Mutating a minibinder against a DUF2764 domain-containing protein

The target is a DUF2764 domain-containing protein: MNYYRLVTALPPLPDGFGPLSVPLPEVVALILDEVDGDHAELVHALLWFIDTQNAEALLLKKSFFDPRGTCTQEQLETRQSLPAFLDEILRSEESLQPAQQVARLWNAYFAQLTAVAEKHRNRFLSEFVELETGLRNAIAHLRAEQMSVDPDLAMVQGGEGASLYQALVLRAAEAPDPESRERLLDRERVALYQELEGIDPFSIDAILSYLSAALVLDAWRVTEATDPETMLEVFA

The starting minibinder is: FSEEELEKVVDLIIKSVPMNKDFPVSDEDIPYAVEYGRKLLTENDELRELFGDEDIEEILEILEKKLKELQ

Co-folded model of the target and the binder:
Amino acid sequence: MNYYRLVTALPPLPDGFGPLSVPLPEVVALILDEVDGDHAELVHALLWFIDTQNAEALLLKKSFFDPRGTCTQEQLETRQSLPAFLDEILRSEESLQPAQQVARLWNAYFAQLTAVAEKHRNRFLSEFVELETGLRNAIAHLRAEQMSVDPDLAMVQGGEGASLYQALVLRAAEAPDPESRERLLDRERVALYQELEGIDPFSIDAILSYLSAALVLDAWRVTEATDPETMLEVFA
Amino acid sequence: FSEEELEKVVDLIIKSVPMNKDFPVSDEDIPYAVEYGRKLLTENDELRELFGDEDIEEILEILEKKLKELQ
């Protein structure tokens, strides 16, 4: 499938961190309107990251909600029309420690993405899962060494390529503050996503690379512009 | 203000500081986040009028407590 028209219609990614020139929900809507129906699930798989963060907040009884996912706050709170992997986790009534619940949730997310990548035979999404699980497990290993603890609860299944990210994780851990640390990681993520896109600039993988990068960069708009009016609305 | 309302403000502050995103919260992250929250709450005139000094300190105490629980 050739997405020349869609690629040329997408706003450029920002040079730094922050929002696109077009609001991200509008960009996502354009992508979903223009991709072939077979590819829509690949796009949703990237958005499920946000739904998984929201589900984590729900399990931990945090009031935070990010509207950039596929589920509304009402859908999550009432457990209606959820992706199956979230519905299964949120219906579970096992007596687990919070860290174990969070680990189960993220394992379900990565298992679901692996299943979607296999279903569609999509290289970008399969390598995306390897990247994100490897990075997560490399961080878990570093933290466990620093604290002289067992990393098992922080690790996700898969991530066997964690050693590939050891140098990056060490470099990020040396940053002077948590903002610098996460900016370094996210800059590298965007670069890695662009490598995963391959050589065809009009492929579905180019669209997935773009969306993955856009989601990462757009998330920083909250850090730079935490809106006093958003805080005031808590009391409206 | 109710404890629930103040916890929502704390959750917004935590989201604004990129902590417990990739790296778990460390001992050094906590004072950084508390100062970020103080700056956020005190540099806006409407928030400063809404949250008197006592409310701001309560918010920051809840923030510190939550961050320690995330470690």
């Amino acid at each position: 499938m050739n997405y020349y028209r869609l690629v040329t219609a997408l706003p450029p990614l920002p040079d730094g961190f922050g929002p696109l020139s077009v609001p991200l929900p509008e960009v996502v809507a354009l992508i979903l309107d223009e991709v072939d129906g077979d590819h829509a699930e690949l796009v949703h798989a990237l958005l499920w990251f946000i739904d998984t963060q929201n589900a984590e907040a729900l399990l931990l009884k945090k009031s935070f909600f990010d509207p950039r996912g596929t589920c509304t706050q009402e859908q999550l709170e009432t457990r209606q029309s959820l992706p199956a992997f979230l519905d299964e986790i949120l219906r579970s009534e096992e007596s687990l420690q919070p860290a174990q619940q969070v680990a189960r949730l993220w394992n379900a997310y990565f298992a679901q993405l692996t299943a979607v990548a296999e279903k569609h035979r999509n290289r970008f999404l399969s390598e995306f899962v390897e990247l994100e699980t490897g990075l997560r497990n490399a961080i878990a290993h570093l933290r466990a060494e620093q604290m002289s603890v067992d990393p098992d609860l922080a690790m996700v299944q898969g991530g066997e390529g964690a050693s590939l990210y050891q140098a990056l994780v060490l470099r990020a851990a040396e940053a002077p503050d948590p903002e610098s640390r996460e900016r370094l990681l996210d800059r590298e993520r965007v670069a890695l996503y662009q490598e995963l896109e391959g050589i065809d600039p009009f492929s579905i993988d180019a669209i997935l690379s773009y969306l993955s990068a856009a989601l990462v960069l757009d998330a920083w708009r909250v850090t730079e512009a935490t809106d006093p009016e958003t805080m005031l609305e808590v009391f409206a | 203000f109710s404890e629930e309302e103040l916890e929502k403000v704390v959750d917004l502050i935590i989201k604004s500081v990129p902590m417990n995103k990739d790296f778990p919260v460390s001992d050094e992250d906590i004072p950084y986040a508390v100062e970020y929250g103080r700056k956020l709450l005190t540099e806006n005139d409407e928030l400063r009028e809404l949250f008197g000094d006592e409310d701001i300190e309560e918010i920051l105490e809840i923030l510190e407590k939550k961050l320690k629980e995330l470690q």

All structures and binding effects described here are computed predictions, not measurements.

Where does a candidate with the binder mutation D29Y stand relative to the starting design, our first reference?

Result: Far behind it in predicted binding. In the binder's second helix, D29 rests against target P178 and forms a salt bridge with target R181. With tyrosine, no reliable pose emerges, plausibly because a bulky, neutral ring cannot replace that charge pairing.

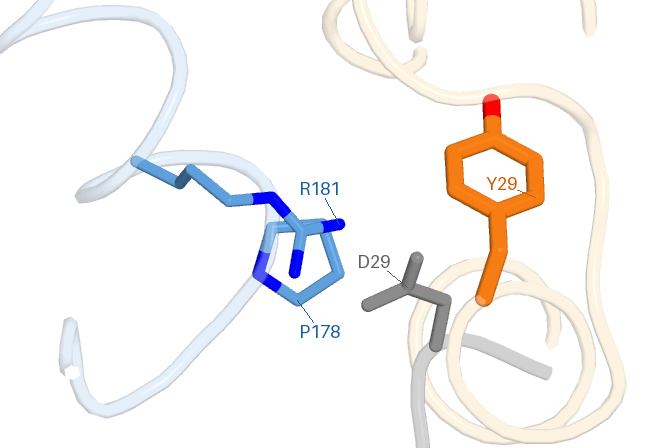
D29Y beside target P178 and R181, with the old side chain gray, the new one orange and target residues blue. Here and below, any dashes link polar atoms that lie close in one sampled model; only those that persist from model to model count as bonds in the text.

What is the net effect on binding when the reference receives S16K and L67G?

Result: A predicted net gain, and this candidate becomes the reference. In the first helix, K16 keeps serine's backbone hydrogen bond to target T223, lies against target V222 and adds hydrogen bonds to the backbone of V222 and A225. Position 67, in the fourth helix, has no lasting target contact before or after. Lysine's longer reach may explain the gain, though the mutations are not separated.

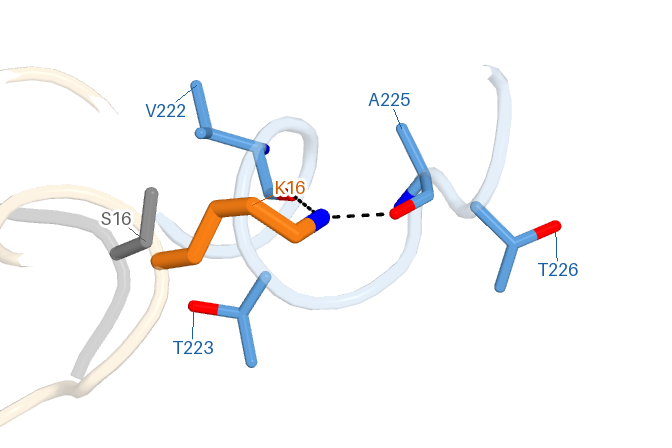
S16K with target V222, T223, A225 and T226.

Is L12Q a gain or a loss for binding?

Result: Seemingly neither; the prediction is a wash, so the reference stays. In the first helix, L12 touches target T230 and M231, while glutamine touches M231 and V234. This position appears to tolerate a polar side chain long enough to pack.

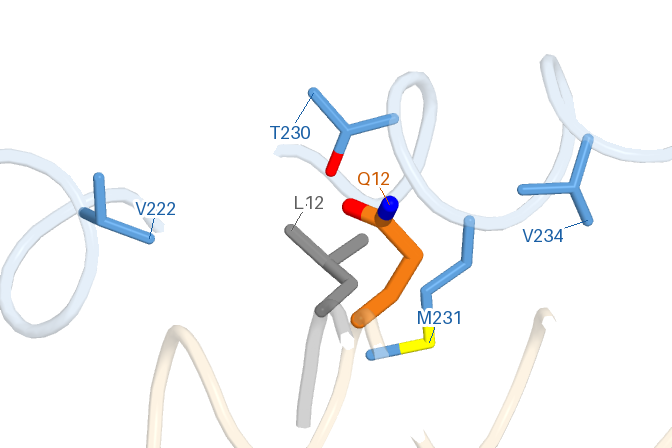
L12Q with target V222, T230, M231 and V234.

Does binding get worse or better with E5D and L50I?

Result: Most likely neither, as modelled, and neither mutation is kept. The shorter D5 in the first helix still meets target F235. In the third helix, isoleucine at position 50 trades F235 for target L232, perhaps an even exchange of hydrophobic partners.

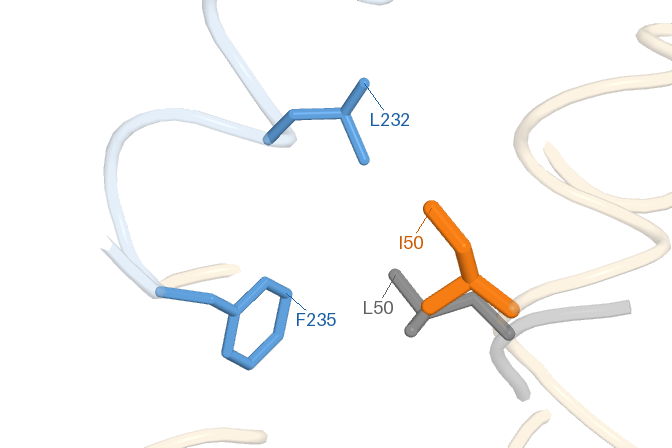
L50I with target L232 and F235.

Would V9W, K16D, P18F and L70D together hurt the binder's grip?

Result: Yes, predicted binding weakens greatly, and the candidate is dropped. The pose shifts. In the first helix, W9 reaches target M231 and L232 as well as F235, but binder F1 and E5 lose F235. D16 lacks lysine's hydrogen bonds to the backbone of target V222 and A225. Loop residue 18 leaves target E179, E182 and W220 for P178, and position 70 in the fourth helix loses target K62. Added bulk and lost hydrogen bonds may both contribute.

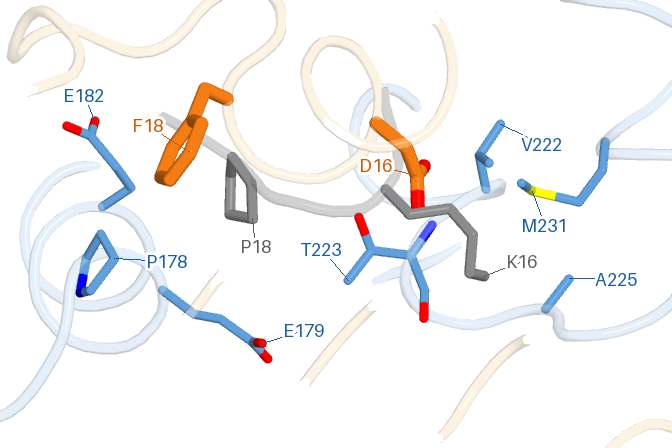
K16D and P18F with target P178, E179, E182, V222, T223 and A225.

Is the K8D candidate worth synthesizing if the goal is tighter binding?

Result: Probably not; predicted binding looks unchanged, and K8 stays. This first-helix lysine leans on target V234, whereas aspartate makes no stable contact. Since even a charge reversal is tolerated, the contact seems to contribute little.

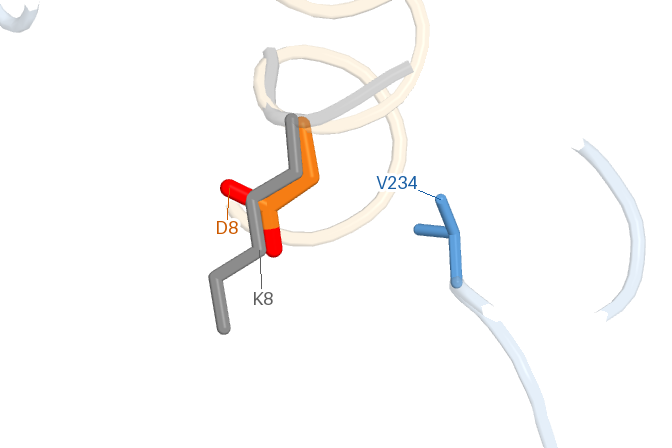
K8D with target V234.

Where does a candidate with L12T and F23E stand relative to the reference?

Result: Far behind in the prediction, with no dependable pose. Binder F23 extends from a loop into a largely hydrophobic pocket formed by target I139, R143, V169, A172, A173, R181 and L185. Burying a charged glutamate there is probably costly, although replacing L12, which touches target T230 and M231, may also matter.

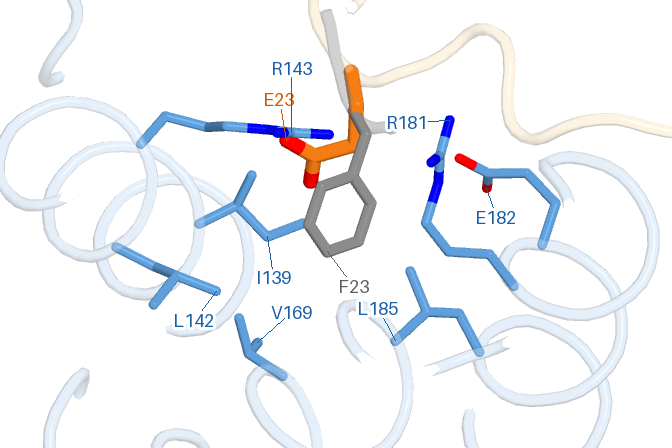
F23E laid onto the reference pose, with target I139, L142, R143, V169, R181 and L185.

What is the net effect of K21H and K66E on binding?

Result: No net effect is predicted, so the reference holds. Loop residue K21 pairs with target D186 but sits near the like-charged target R189. Histidine gives up both the attraction and the repulsion and adds packing against target A219 and W220, changes that may cancel. In the fourth helix, position 66 loses only a glancing touch on target S63.

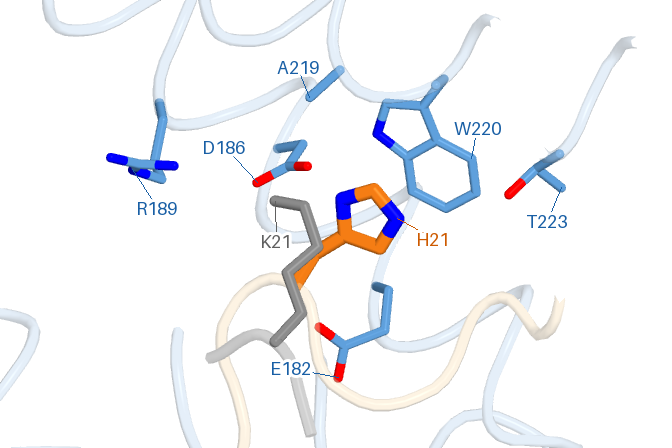
K21H with target E182, D186, R189, A219 and W220.

Would you call E46D a gain or a loss?

Result: Seemingly a wash in the prediction, and it is not kept. E46 in the third helix only grazes target P228, and the shorter aspartate has no persistent contact. There is apparently little here to lose.

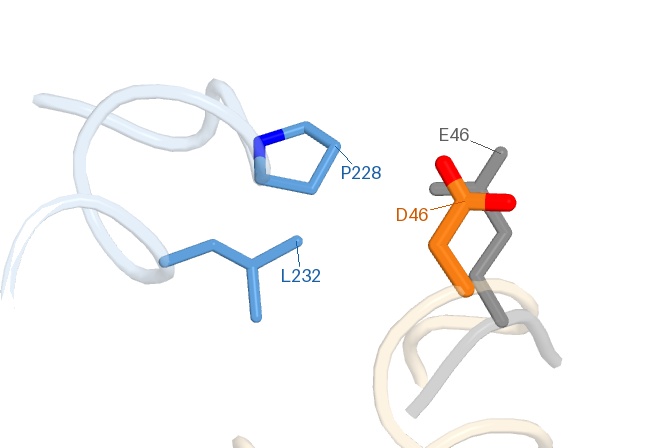
E46D with target P228 and L232.

Is binding worse or better with K15I?

Result: Better, the prediction says, and this candidate becomes the reference. In the first helix, K15 only brushes target F65, V222 and T223, while isoleucine settles against target F64 and V222. A branched hydrocarbon probably suits these nonpolar side chains better than a flexible, charged lysine. Elsewhere, binder V17 gains target P178 and binder L70 loses target K62.

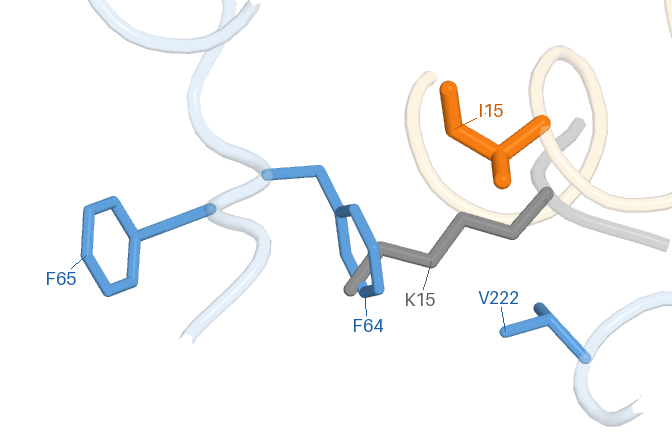
K15I with target F64, F65 and V222.

Would L12I, F23A, S26T and E46D hurt the binder's grip?

Result: Yes, binding is predicted to weaken sharply, and no trustworthy pose is found. Alanine lacks the ring that fills the pocket around target I139 and V169, which is the likeliest cause. Loop residue S26 and helical E46 make only faint target contacts, while L12 rests on target M231, but the effects cannot be separated here.

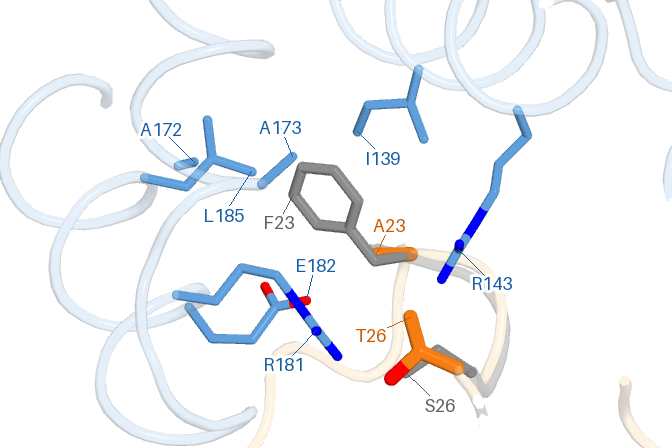
F23A and S26T laid onto the reference pose, with target I139, R143, A172, A173 and R181.

Is a candidate with E5Q, L12Q, V17T and P18Q worth synthesizing for tighter binding?

Result: Yes, likely worth it; predicted binding improves, and it becomes the reference. Q5 keeps target F235, and Q12 moves from target M231 to V234. At the end of the first helix, T17 exchanges packing on target P178 for a backbone-to-backbone hydrogen bond with E179. Q18 retains proline's target partners E179, E182 and W220. Binder K16 also rearranges, losing its hydrogen bond to target A225 and bonding to T226 and the E224 backbone. Better-placed hydrogen bonds may explain the gain, but the credit belongs to the whole set.

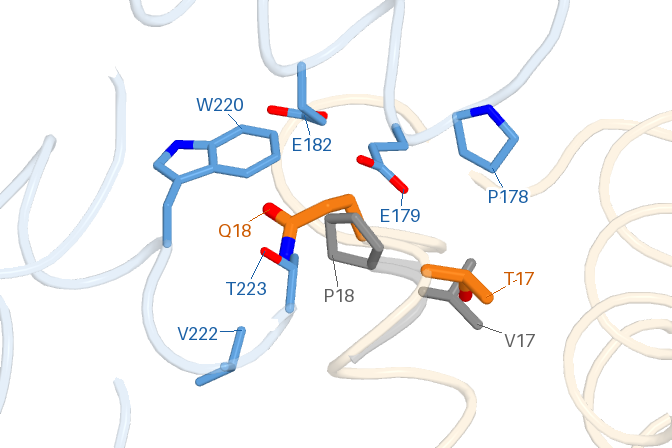
P18Q and V17T with target P178, E179, E182 and W220.

Where do I15Y, D22W, F23I and N44M leave the binder relative to the reference?

Result: Far behind in predicted binding. I23 no longer holds the pocket that phenylalanine fills. Its loop neighbor W22 touches target I139 and E182 but lacks aspartate's salt bridge to R189, and both positions lose their backbone hydrogen bonds to E182. Y15 keeps target F64 but loses V222, while loop residue M44 sits more firmly on target T226 and P228. Disruption around positions 22 and 23 probably outweighs that added packing.

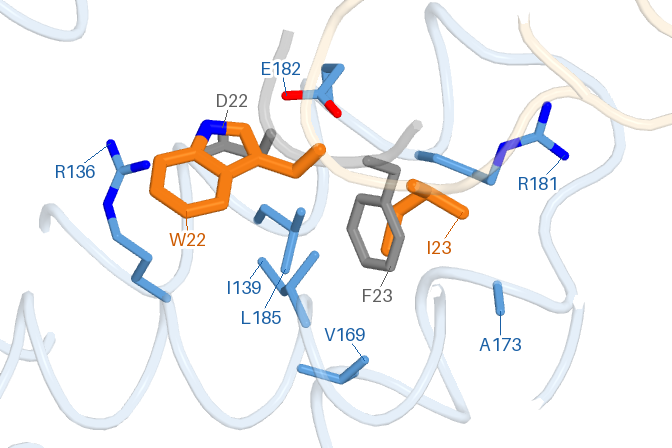
D22W and F23I with target I139, V169, A173, R181, E182 and L185.

What net effect does K16Y have on binding?

Result: A predicted net loss, so K16 stays. Lysine forms hydrogen bonds with target T226 and the backbone of V222 and E224. Tyrosine instead bonds to the backbone of target A225 and lies against A225 and M231. A flexible chain with an amino tip seems to serve this cluster of oxygen atoms better than a rigid ring.

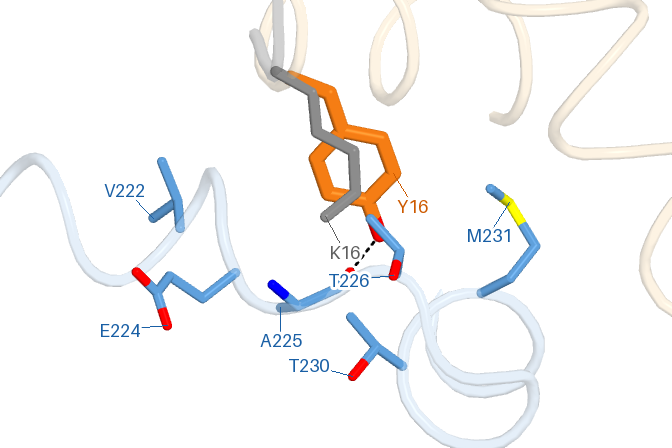
K16Y with target V222, E224, A225, T226 and M231.

Does L40M amount to a gain or a loss?

Result: Seemingly neither, as computed, and the reference stands. In the second helix, L40 skims target T226 and M231, and methionine skims only M231. Swapping similar hydrophobic residues at so light a contact apparently matters little.

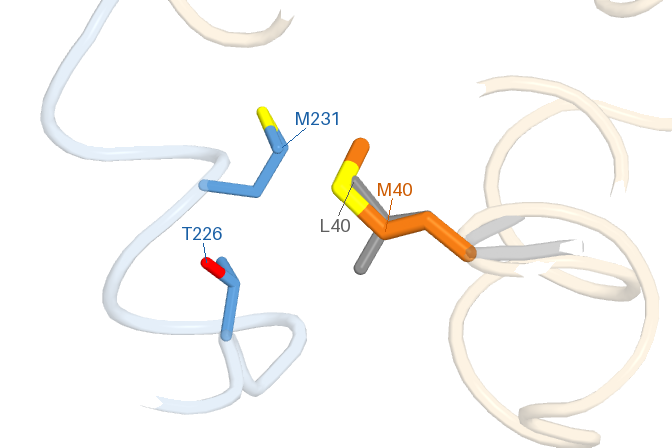
L40M with target T226 and M231.

Does Q5W make binding worse or better?

Result: Most likely neither, by the prediction, so Q5 remains. Glutamine touches target F235, but tryptophan finds no consistent partner despite its large surface. Together with the tolerated aspartate, this suggests that position 5 is peripheral.

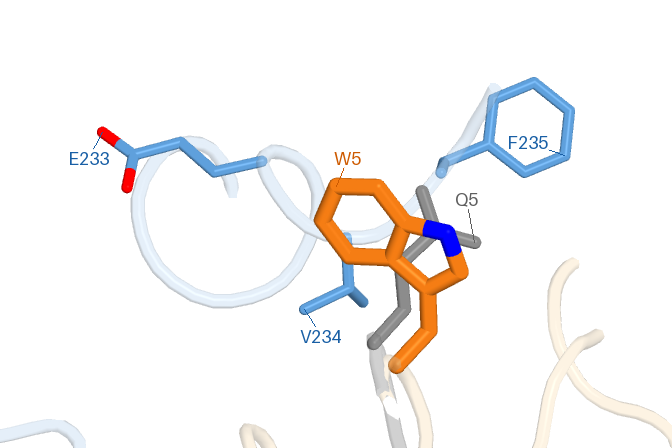
Q5W with target E233, V234 and F235.

Would F23D hurt the binder's grip on the target?

Result: Yes, it is predicted to weaken binding severely. The pose shifts, and D23 ends up outside the pocket, near the like-charged target E56. Even the first helix loses contacts with target S63, V234 and F235. This mutation comes alone, so the loss traces to position 23 and supports the inference that the buried ring anchors the binder.

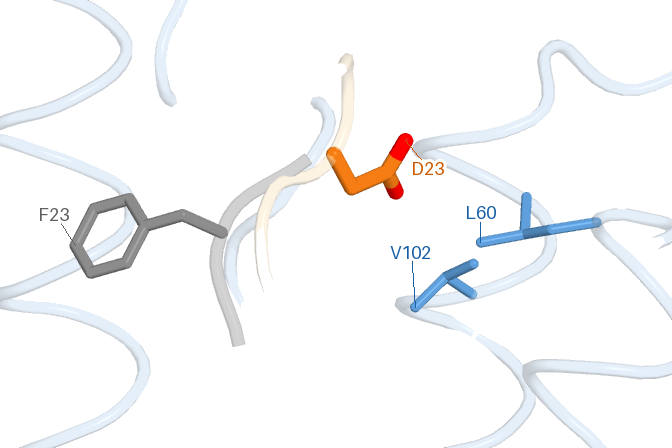
F23D with the reference binder laid onto the new pose, showing target L60 and V102.

Is L50F worth synthesizing in pursuit of tighter binding?

Result: Probably not; modelled binding looks unchanged, and it is not kept. Phenylalanine retains leucine's contact with target L232 and adds F235, but neighboring binder F51 loses target M231. The larger ring may simply redistribute the packing.

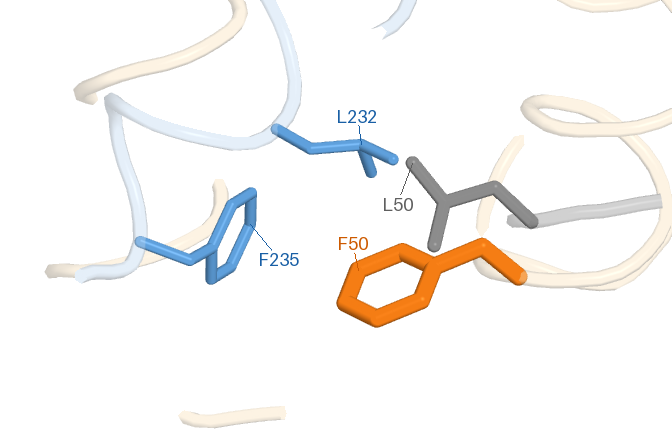
L50F with target L232 and F235.

The best design overall carries E5Q, L12Q, K15I, S16K, V17T, P18Q and L67G. It is predicted to bind far better than the start, with a confidently modelled interface. Its sequence is: FSEEQLEKVVDQIIIKTQMNKDFPVSDEDIPYAVEYGRKLLTENDELRELFGDEDIEEILEILEKKGKELQ

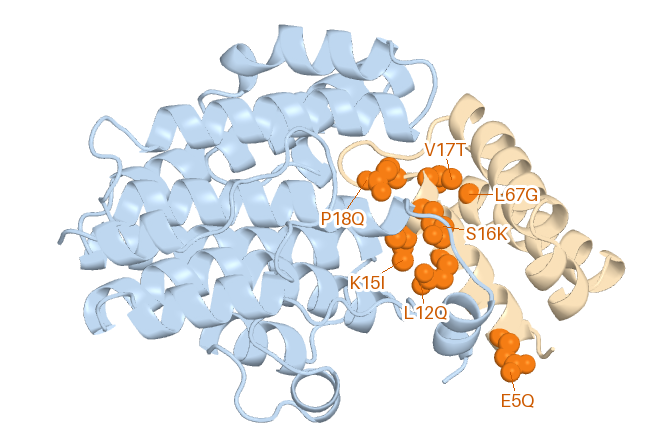
The final complex, with the target pale blue, the binder pale orange and side chains that differ from the start as orange spheres.

What does this target want from a binder? Above all, the predictions favor phenylalanine at binder position 23, seated among target I139, V169, A172, A173 and R181. Every candidate with an acidic or smaller residue there fares far worse, though only aspartate is tested alone. They also favor keeping D29 paired with target R181. D22, paired with target R189, may deserve the same care, but its role is not isolated.

Along the first helix, the predictions favor a hydrophobic isoleucine at position 15 against target F64 and V222, and a lysine at position 16 donating hydrogen bonds to the target stretch from V222 to T226. T17 and Q18, near target E179, are favored as part of a set with Q5 and Q12. Nonpolar binder V9, L47, L50 and F51 cover the target patch of M231, L232 and F235.

The predictions argue against replacing F23, putting tyrosine at position 16 or 29, and expecting bulk alone to help. Binder positions 5, 8, 12, 21, 40, 46 and 50 each tolerate some change, but tolerance alone brings no predicted gain.